Ranking nanobody variants against glucose 1-dehydrogenase

The target is glucose 1-dehydrogenase from Sphingomonadales: MAGMLSDKVIIVTGAGSGIGEAAARYFADEGACIVAAGRTLASVERVTSDIIAQGGHAIACQADVAVSEDCCAMVARAIEAYGRLNGAFNNAGIDGPLMPAADYPEEAFDQVIATNLKGVWNSMRFQIPAMLEGGGGSIVNNASGLSEVGQFNMVAYCGAKAGVLGLTRGAALDYGARGIRVNALSPGVIETPMMTGQMEAHPELREMLLARHPIGRLGSPKEIARAAAWMLSDGSSFMLGANVALDGGYVAL

The starting nanobody, numbered sequentially rather than by an antibody scheme: QVQLVETGGGLVQPGGSLRLSCTASGFLFMNYIMNWVRQAPGKGLEWLSGILDKLGLISYADSVKGRFTISRDNAKNTLYLQMNSLQPDDTAVYFCARNRITIFTDDDDVENYWGQGTQVTVSS

Computed backbone of the complex, before any changes:
Amino acid sequence: MAGMLSDKVIIVTGAGSGIGEAAARYFADEGACIVAAGRTLASVERVTSDIIAQGGHAIACQADVAVSEDCCAMVARAIEAYGRLNGAFNNAGIDGPLMPAADYPEEAFDQVIATNLKGVWNSMRFQIPAMLEGGGGSIVNNASGLSEVGQFNMVAYCGAKAGVLGLTRGAALDYGARGIRVNALSPGVIETPMMTGQMEAHPELREMLLARHPIGRLGSPKEIARAAAWMLSDGSSFMLGANVALDGGYVAL
Amino acid sequence: QVQLVETGGGLVQPGGSLRLSCTASGFLFMNYIMNWVRQAPGKGLEWLSGILDKLGLISYADSVKGRFTISRDNAKNTLYLQMNSLQPDDTAVYFCARNRITIFTDDDDVENYWGQGTQVTVSS
Repeated sequence: MAGMLSDKVIIVTGAGSGIGEAAARYFADEGACIVAAGRTLASVERVTSDIIAQGGHAIACQADVAVSEDCCAMVARAIEAYGRLNGAFNNAGIDGPLMPAADYPEEAFDQVIATNLKGVWNSMRFQIPAMLEGGGGSIVNNASGLSEVGQFNMVAYCGAKAGVLGLTRGAALDYGARGIRVNALSPGVIETPMMTGQMEAHPELREMLLARHPIGRLGSPKEIARAAAWMLSDGSSFMLGANVALDGGYVAL
Repeated sequence: QVQLVETGGGLVQPGGSLRLSCTASGFLFMNYIMNWVRQAPGKGLEWLSGILDKLGLISYADSVKGRFTISRDNAKNTLYLQMNSLQPDDTAVYFCARNRITIFTDDDDVENYWGQGTQVTVSS
């Protein structure tokens, strides 16, 4: 069966675990050629090796999105390996420490901003020219329910994820007429293997997180991957500058 | 470099109490869930308790619930375990350990670390 993303070259950042890993695997299953980027080379190599073993196309790229040179190199690797760039899922991010706003450590604040906000811009600034050369493309920026609502002790994360919506809208307006779509996906809390382990170690965590999701469960990485795949595909061709909540009711409360 | 140093072990009679401490250095202590784990002679590792006070998360294994109390002082980078009503089968080497907890992201670039342990012996 022809896949939803057949022959599309897609960069996934934060691809070594969680949502990014699930996205890389799912996109490859849907026919995409993957550049799996992340700070931990061994993790992205494991993901790409598995994709290749299942008959897909993937290459690993060690990259920190906070570093402009790394973002440039990710795009260069896509062009070198596949000759084009058609899409990106900008998913790299960190939570930062839990601290009230006035006490938030400045270095930690800067790290969250550099990764979650500037890193999205760093990624897009090199992805967009490559997509223009290829006649267009689609970018999905992974935001959060915290792009729209707040969370105690997470001022840097909230600020950065709200800012991703601004980056998304600005880039969408600048390049939409030239065939590049830019949209944001805003998940709730997702039950990755890491989250499952944390909830097994601390059963109270599960109850606390479930209370924020009216649907009565956390999301799965595959649910996010499927939405991102559709947003990267030609099936979402009229979507431009959107923020898509995929959060089990998180922001509806 | 990351270091976890446990202290406060020793010999105690059944029914007695001990307070263990774990001093942490080389990382941003408040960001981590901190745990106590023990290993009795000839047995595997047994997780006892974990704490991430910023989220109000405090958990205990059934074997120690009601008898042990975990706490931490983030200003001193120190984890504590108050152990009451100790019994001979609490005899073990006690370790502190760190794990990262994240809510919205899955960045696991940080390695788990363990201390060298402190011996607790409960005997008459």

All structures and binding effects described here are computed predictions, not laboratory measurements.

Q: Trial 1 makes the change K54A in CDR2. The starting design has no reliable placement on the target, so the lysine's contacts are unknown. How does alanine compare?

A: The variant is more likely to bind, by the model, and becomes the current lead. A54 rests against target L98, and its backbone hydrogen-bonds to target N153. A methyl group probably fits beside this leucine more easily than a long, charged side chain.

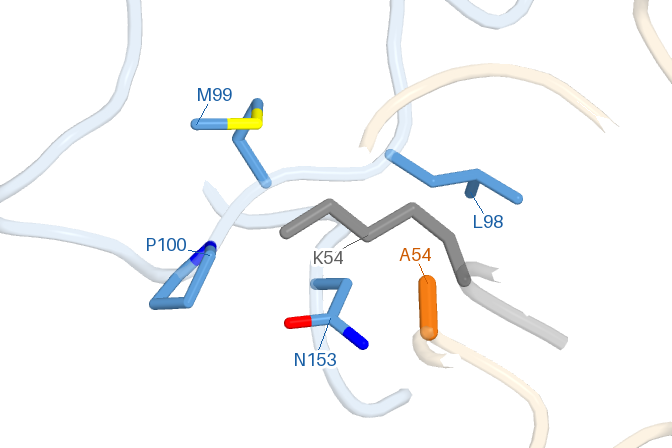
K54A with target L98, M99, P100 and N153, showing the old side chain in gray, the new one in orange and target residues in blue. Here and below, any dashes link polar atoms that lie close in one sampled model; the description keeps to bonds found in a majority of the models.

Q: Trial 2 combines I58V in CDR2 with D109S in CDR3. Binder I58 grazes target E204, while D109 forms a salt bridge with target R39. What follows?

A: The pair is predicted to be neutral and is not kept. V58 still grazes E204, but S109 has no stable partner. Binder L28 also loses its contact with target P105, and binder N31 its hydrogen bond to target L98. The salt bridge appears dispensable.

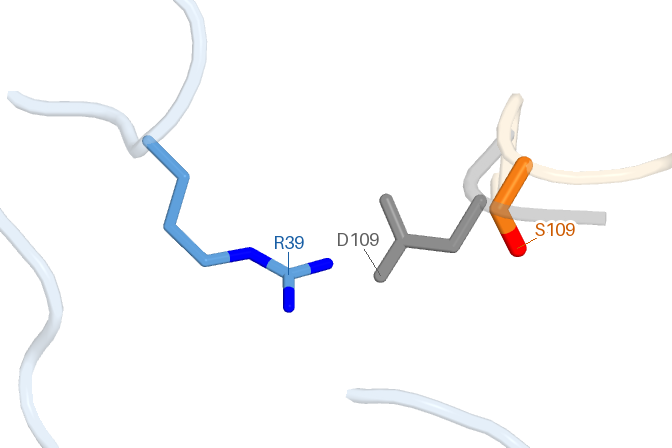
D109S with target R39.

Q: Trial 3 tries G50Q in CDR2 and F104Q in CDR3. G50 lightly brushes target H202. F104 sits among target L146, M154, Y157 and V189, with a backbone hydrogen bond to D95. What do two glutamines do?

A: They are expected to reduce affinity, so the current lead stands. The variant cannot be placed with confidence. A polar amide may suit the hydrophobic pocket poorly, or position 50 may lack room, but the trial cannot separate these effects.

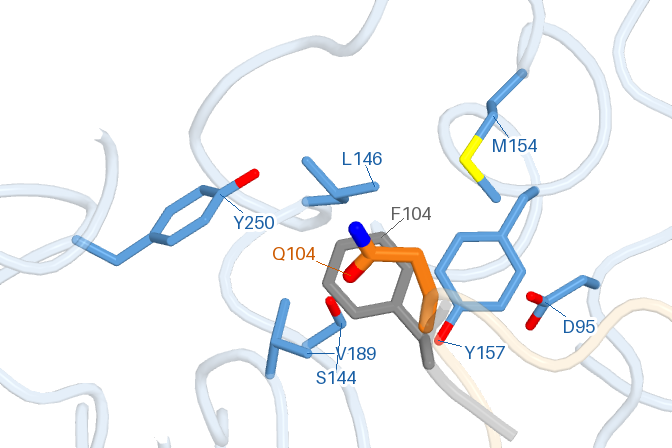
F104Q with target D95, L146, M154, Y157 and V189.

Q: Trial 4 makes N31S in CDR1. The asparagine lies against target P97 and hydrogen-bonds to the backbone of target L98. How does a shorter polar residue fare?

A: It is predicted to be strongly beneficial and joins the current lead. S31 keeps both interactions and adds packing against L98, suggesting that serine fits closer to this loop. The salt bridge from binder D109 to target R39 disappears, again implying that it matters little.

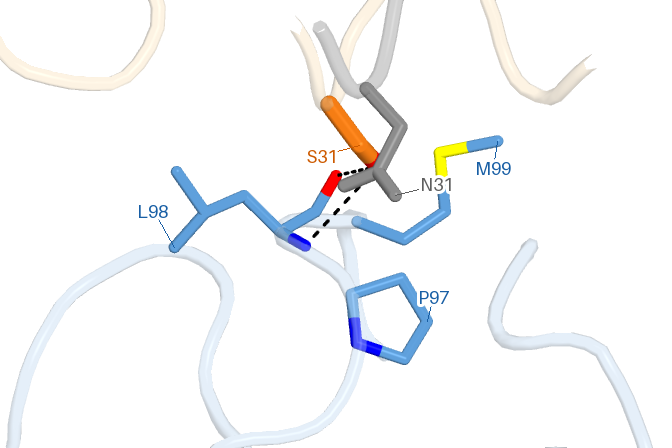
N31S with target P97, L98 and M99.

Q: Trial 5 pairs N99I and I101T in CDR3. Binder N99 only just reaches target H202, while I101 leans on target Q198 and L205. What is the effect?

A: By the model, this variant is far less likely to bind, and it is dropped. I99 makes no lasting contact, and T101 scarcely reaches Q198. Other contacts shift: binder N35 and W47 engage target H202, and D106 gains a backbone hydrogen bond to target S17 but loses its bond to T192. Binder M30 and I103 leave target P100 and V189, respectively. Lost hydrophobic bulk at 101 is a plausible cause, though either change could be responsible.

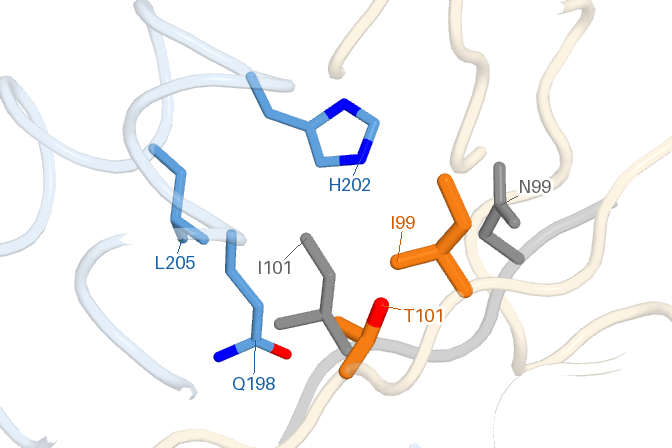
I101T and N99I with target Q198, H202 and L205.

Q: Trial 6 makes I58G, at a residue with only marginal contact to target E204. What happens without the side chain?

A: The change is predicted to be severely deleterious and is discarded. No dependable binding arrangement emerges, and the faint original contact does not explain this. Since valine was tolerated in trial 2, a side chain here may support the shape of CDR2, which flexible glycine could loosen.

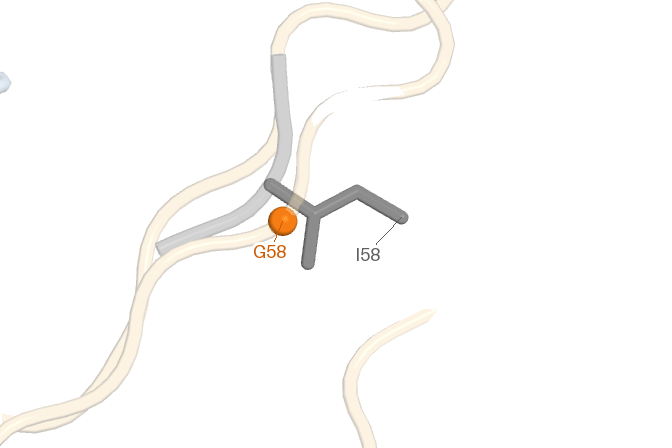
I58G, with the variant laid onto the earlier design's pose.

Q: Trial 7 introduces I33Y in CDR1, where isoleucine touches target H202. How does tyrosine compare?

A: It is expected to enhance affinity and is carried forward. Y33 lies against target H202 and E204 and hydrogen-bonds to E204. Binder I101 moves from target Q198 to H202, and binder D107 loses contact with target I94. The ring probably preserves the packing while the hydroxyl adds a bond that isoleucine cannot offer.

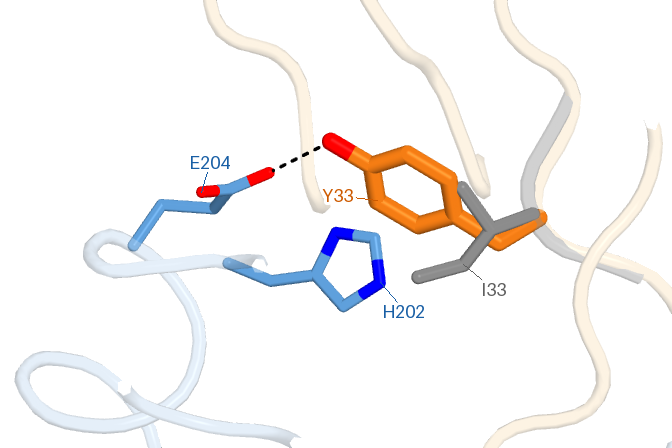
I33Y with target H202 and E204.

Q: Trial 8 makes T102F in CDR3. The threonine contacts target D95, and its backbone hydrogen-bonds to target Q198. What does an aromatic ring do here?

A: Predicted affinity is about the same, so the current lead keeps T102. F102 retains both interactions and reaches target M194, while binder N99 gains a hydrogen bond to target H202. The backbone bond, available to either residue, may be what counts.

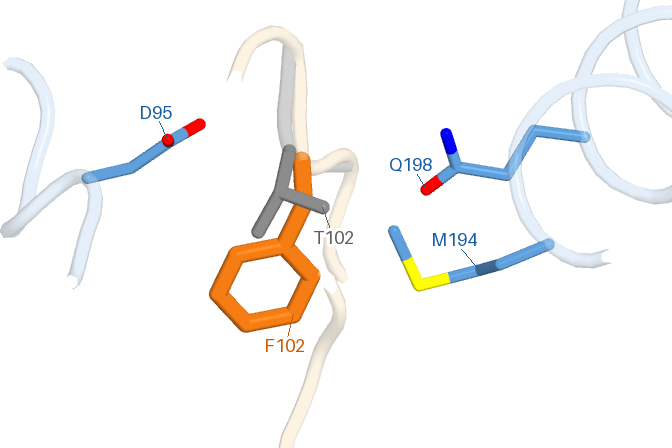
T102F with target D95, M194 and Q198.

Q: Trial 9 tests F104L alone. The phenylalanine occupies the pocket of target L146, M154, Y157 and V189, with its backbone bonded to D95. How does leucine perform?

A: A large reduction in affinity is expected, and F104 stays. L104 keeps these interactions except the one with V189. The pocket seems to need the size and flat shape of the ring as well as its hydrophobicity, a reading consistent with trial 3.

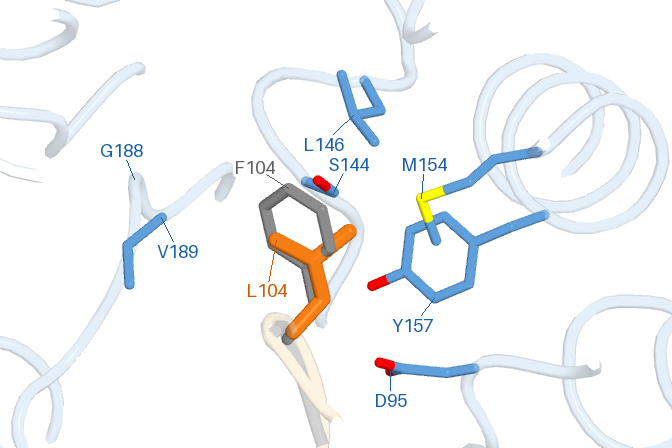
F104L with target D95, L146, M154, Y157 and V189.

Q: Trial 10 combines I58F and N99E. Binder I58 and N99 make only glancing contact with target E204 and H202, respectively. What is the result?

A: The pair is predicted to be beneficial, and both changes enter the current lead. F58 still only skims E204, whereas E99 presses against H202 and hydrogen-bonds to it. Binder I101 returns from target H202 to Q198. Glutamate's reach and charge may suit the histidine, and phenylalanine may support CDR2, but neither can be credited alone.

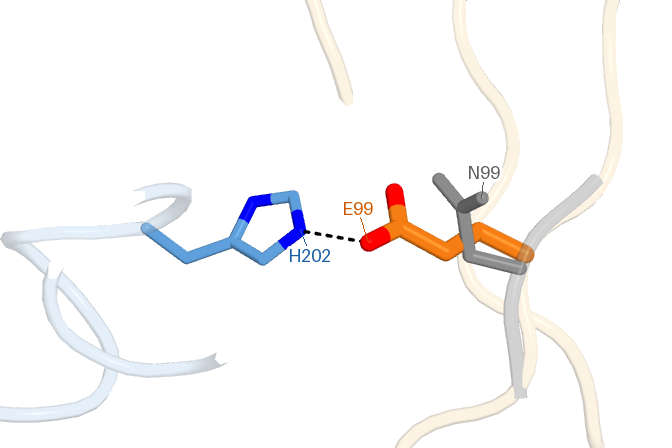
N99E with target H202.

Q: Trial 11 repeats T102F, now alongside binder F58 and E99. T102 still touches target D95 and bonds through its backbone to Q198. Does the setting matter?

A: The change is again predicted to be neutral and is left out. F102 keeps the backbone bond but trades D95 for target M194. Binder Y33, R100 and T105 gain interactions with target E204, G96 and D95, respectively, while I103 loses target V189. These shifts may roughly cancel.

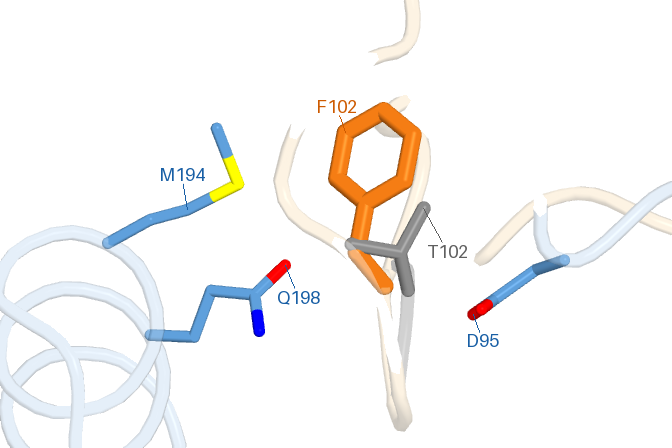
T102F with target D95, M194 and Q198.

Q: Trial 12 makes L52V in CDR2 and I103H in CDR3. L52 rests on target L98. I103 contacts target V189 and L209, with a backbone hydrogen bond to D95. How does the pair fare?

A: Binding becomes much less likely, by the model, and neither change is kept. There is no trustworthy complex to inspect. Polar histidine may be unwelcome among hydrophobic neighbors, or valine may fall short of L98.

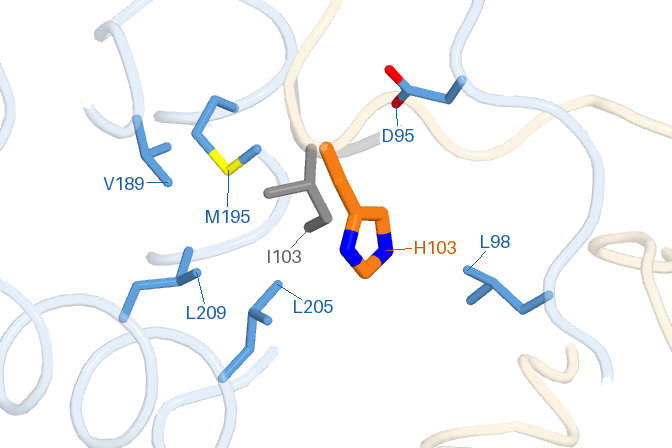
I103H with target D95, L98, V189, M195, L205 and L209.

Q: Trial 13 tries T105R in CDR3. The threonine lies along target G93 and I94 and hydrogen-bonds to D95 through both backbone and side chain. What does arginine bring?

A: Little difference in affinity is expected, and T105 remains. R105 keeps the packing and backbone bond, gives up the side-chain bonds to D95, hydrogen-bonds to target N91 and touches Y157. It also nears the like charge of target K161, while binder I103 and D106 lose packing against target V189 and S17. The costs plausibly offset the gains.

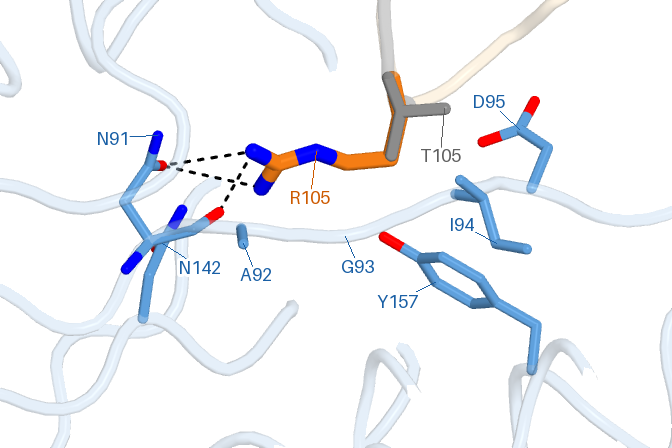
T105R with target N91, G93, I94, D95 and Y157.

Q: Trial 14 makes D107H in CDR3, where aspartate brushes target M194. What is the outcome?

A: The variant is about as likely to bind, by the model, and the current lead is unchanged. H107 settles against M194, but this contact probably contributes little, as F102 also suggests.

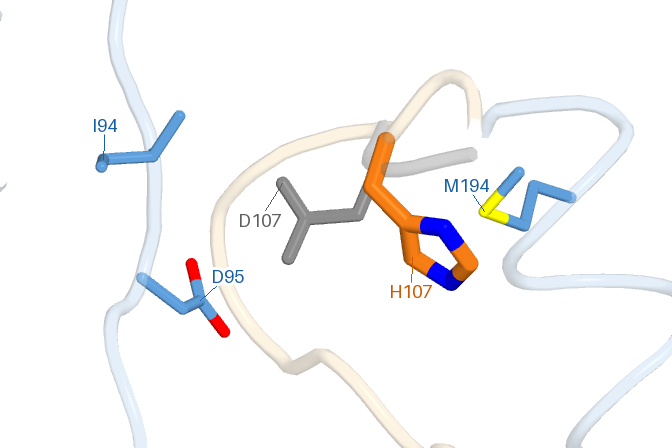
D107H with target I94, D95 and M194.

Q: Trial 15 tests I103L. The isoleucine touches target V189 and L209, and its backbone bonds to D95. Does the branching matter?

A: The swap is predicted to be neutral and is not adopted. L103 keeps the backbone bond but loses both hydrophobic contacts, while binder D107 gains one with target I94. Exact packing here may matter less than a nonpolar residue with its backbone in place.

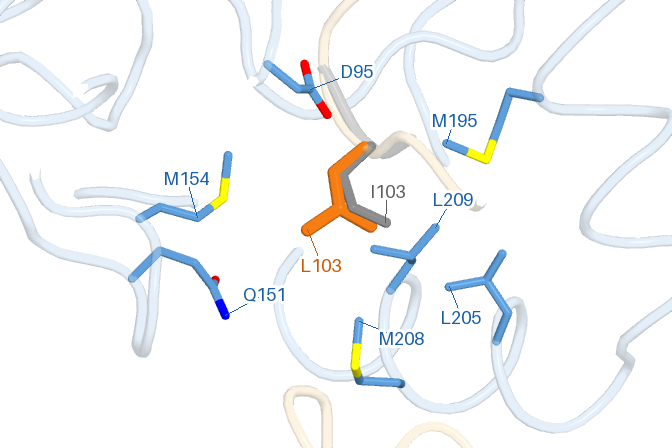
I103L with target D95, M154, M195, L205 and L209.

The best design overall carries N31S, I33Y, K54A, I58F and N99E, and is far more likely to bind than the start, by the model: QVQLVETGGGLVQPGGSLRLSCTASGFLFMSYYMNWVRQAPGKGLEWLSGILDALGLFSYADSVKGRFTISRDNAKNTLYLQMNSLQPDDTAVYFCARERITIFTDDDDVENYWGQGTQVTVSS

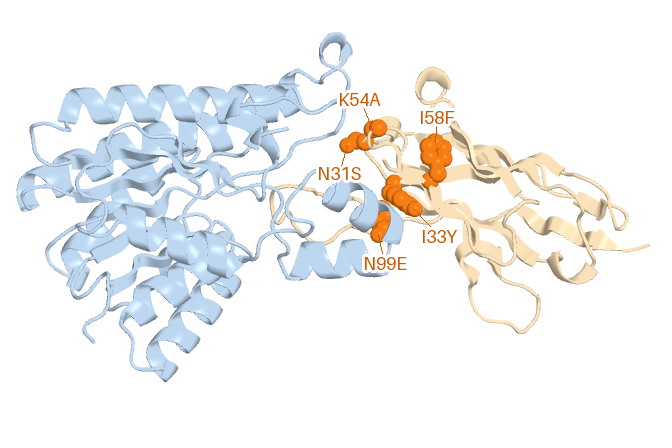
The final complex, with the target in pale blue, the binder in pale orange and side chains that differ from the start as orange spheres.

The predictions favor a CDR3 whose backbone at 103 to 105 hydrogen-bonds to target D95, with phenylalanine at 104 filling the pocket of target L146, M154, Y157 and V189. Beside it, binder D106 bonds to target S17, G18 and T192. Position 103 accepts isoleucine or leucine, and the changes tried at 102, 105, 107 and 109 bring no predicted advantage.

Around target P97 and L98, the model prefers small binder residues, serine at 31 and alanine at 54, amid hydrophobic L28, M30, L52 and L55. Near target H202 and E204, it favors side chains that both pack and hydrogen-bond: tyrosine at 33 and, tested only together with F58, glutamate at 99. Binder L57 and I101 cover the neighboring helical surface.

The predictions argue against lysine at 54, glycine at 58 and replacing the ring at 104 with leucine. They also disfavor polar replacements at 101, 103 and 104, with less certainty, because each of those comes with a second change.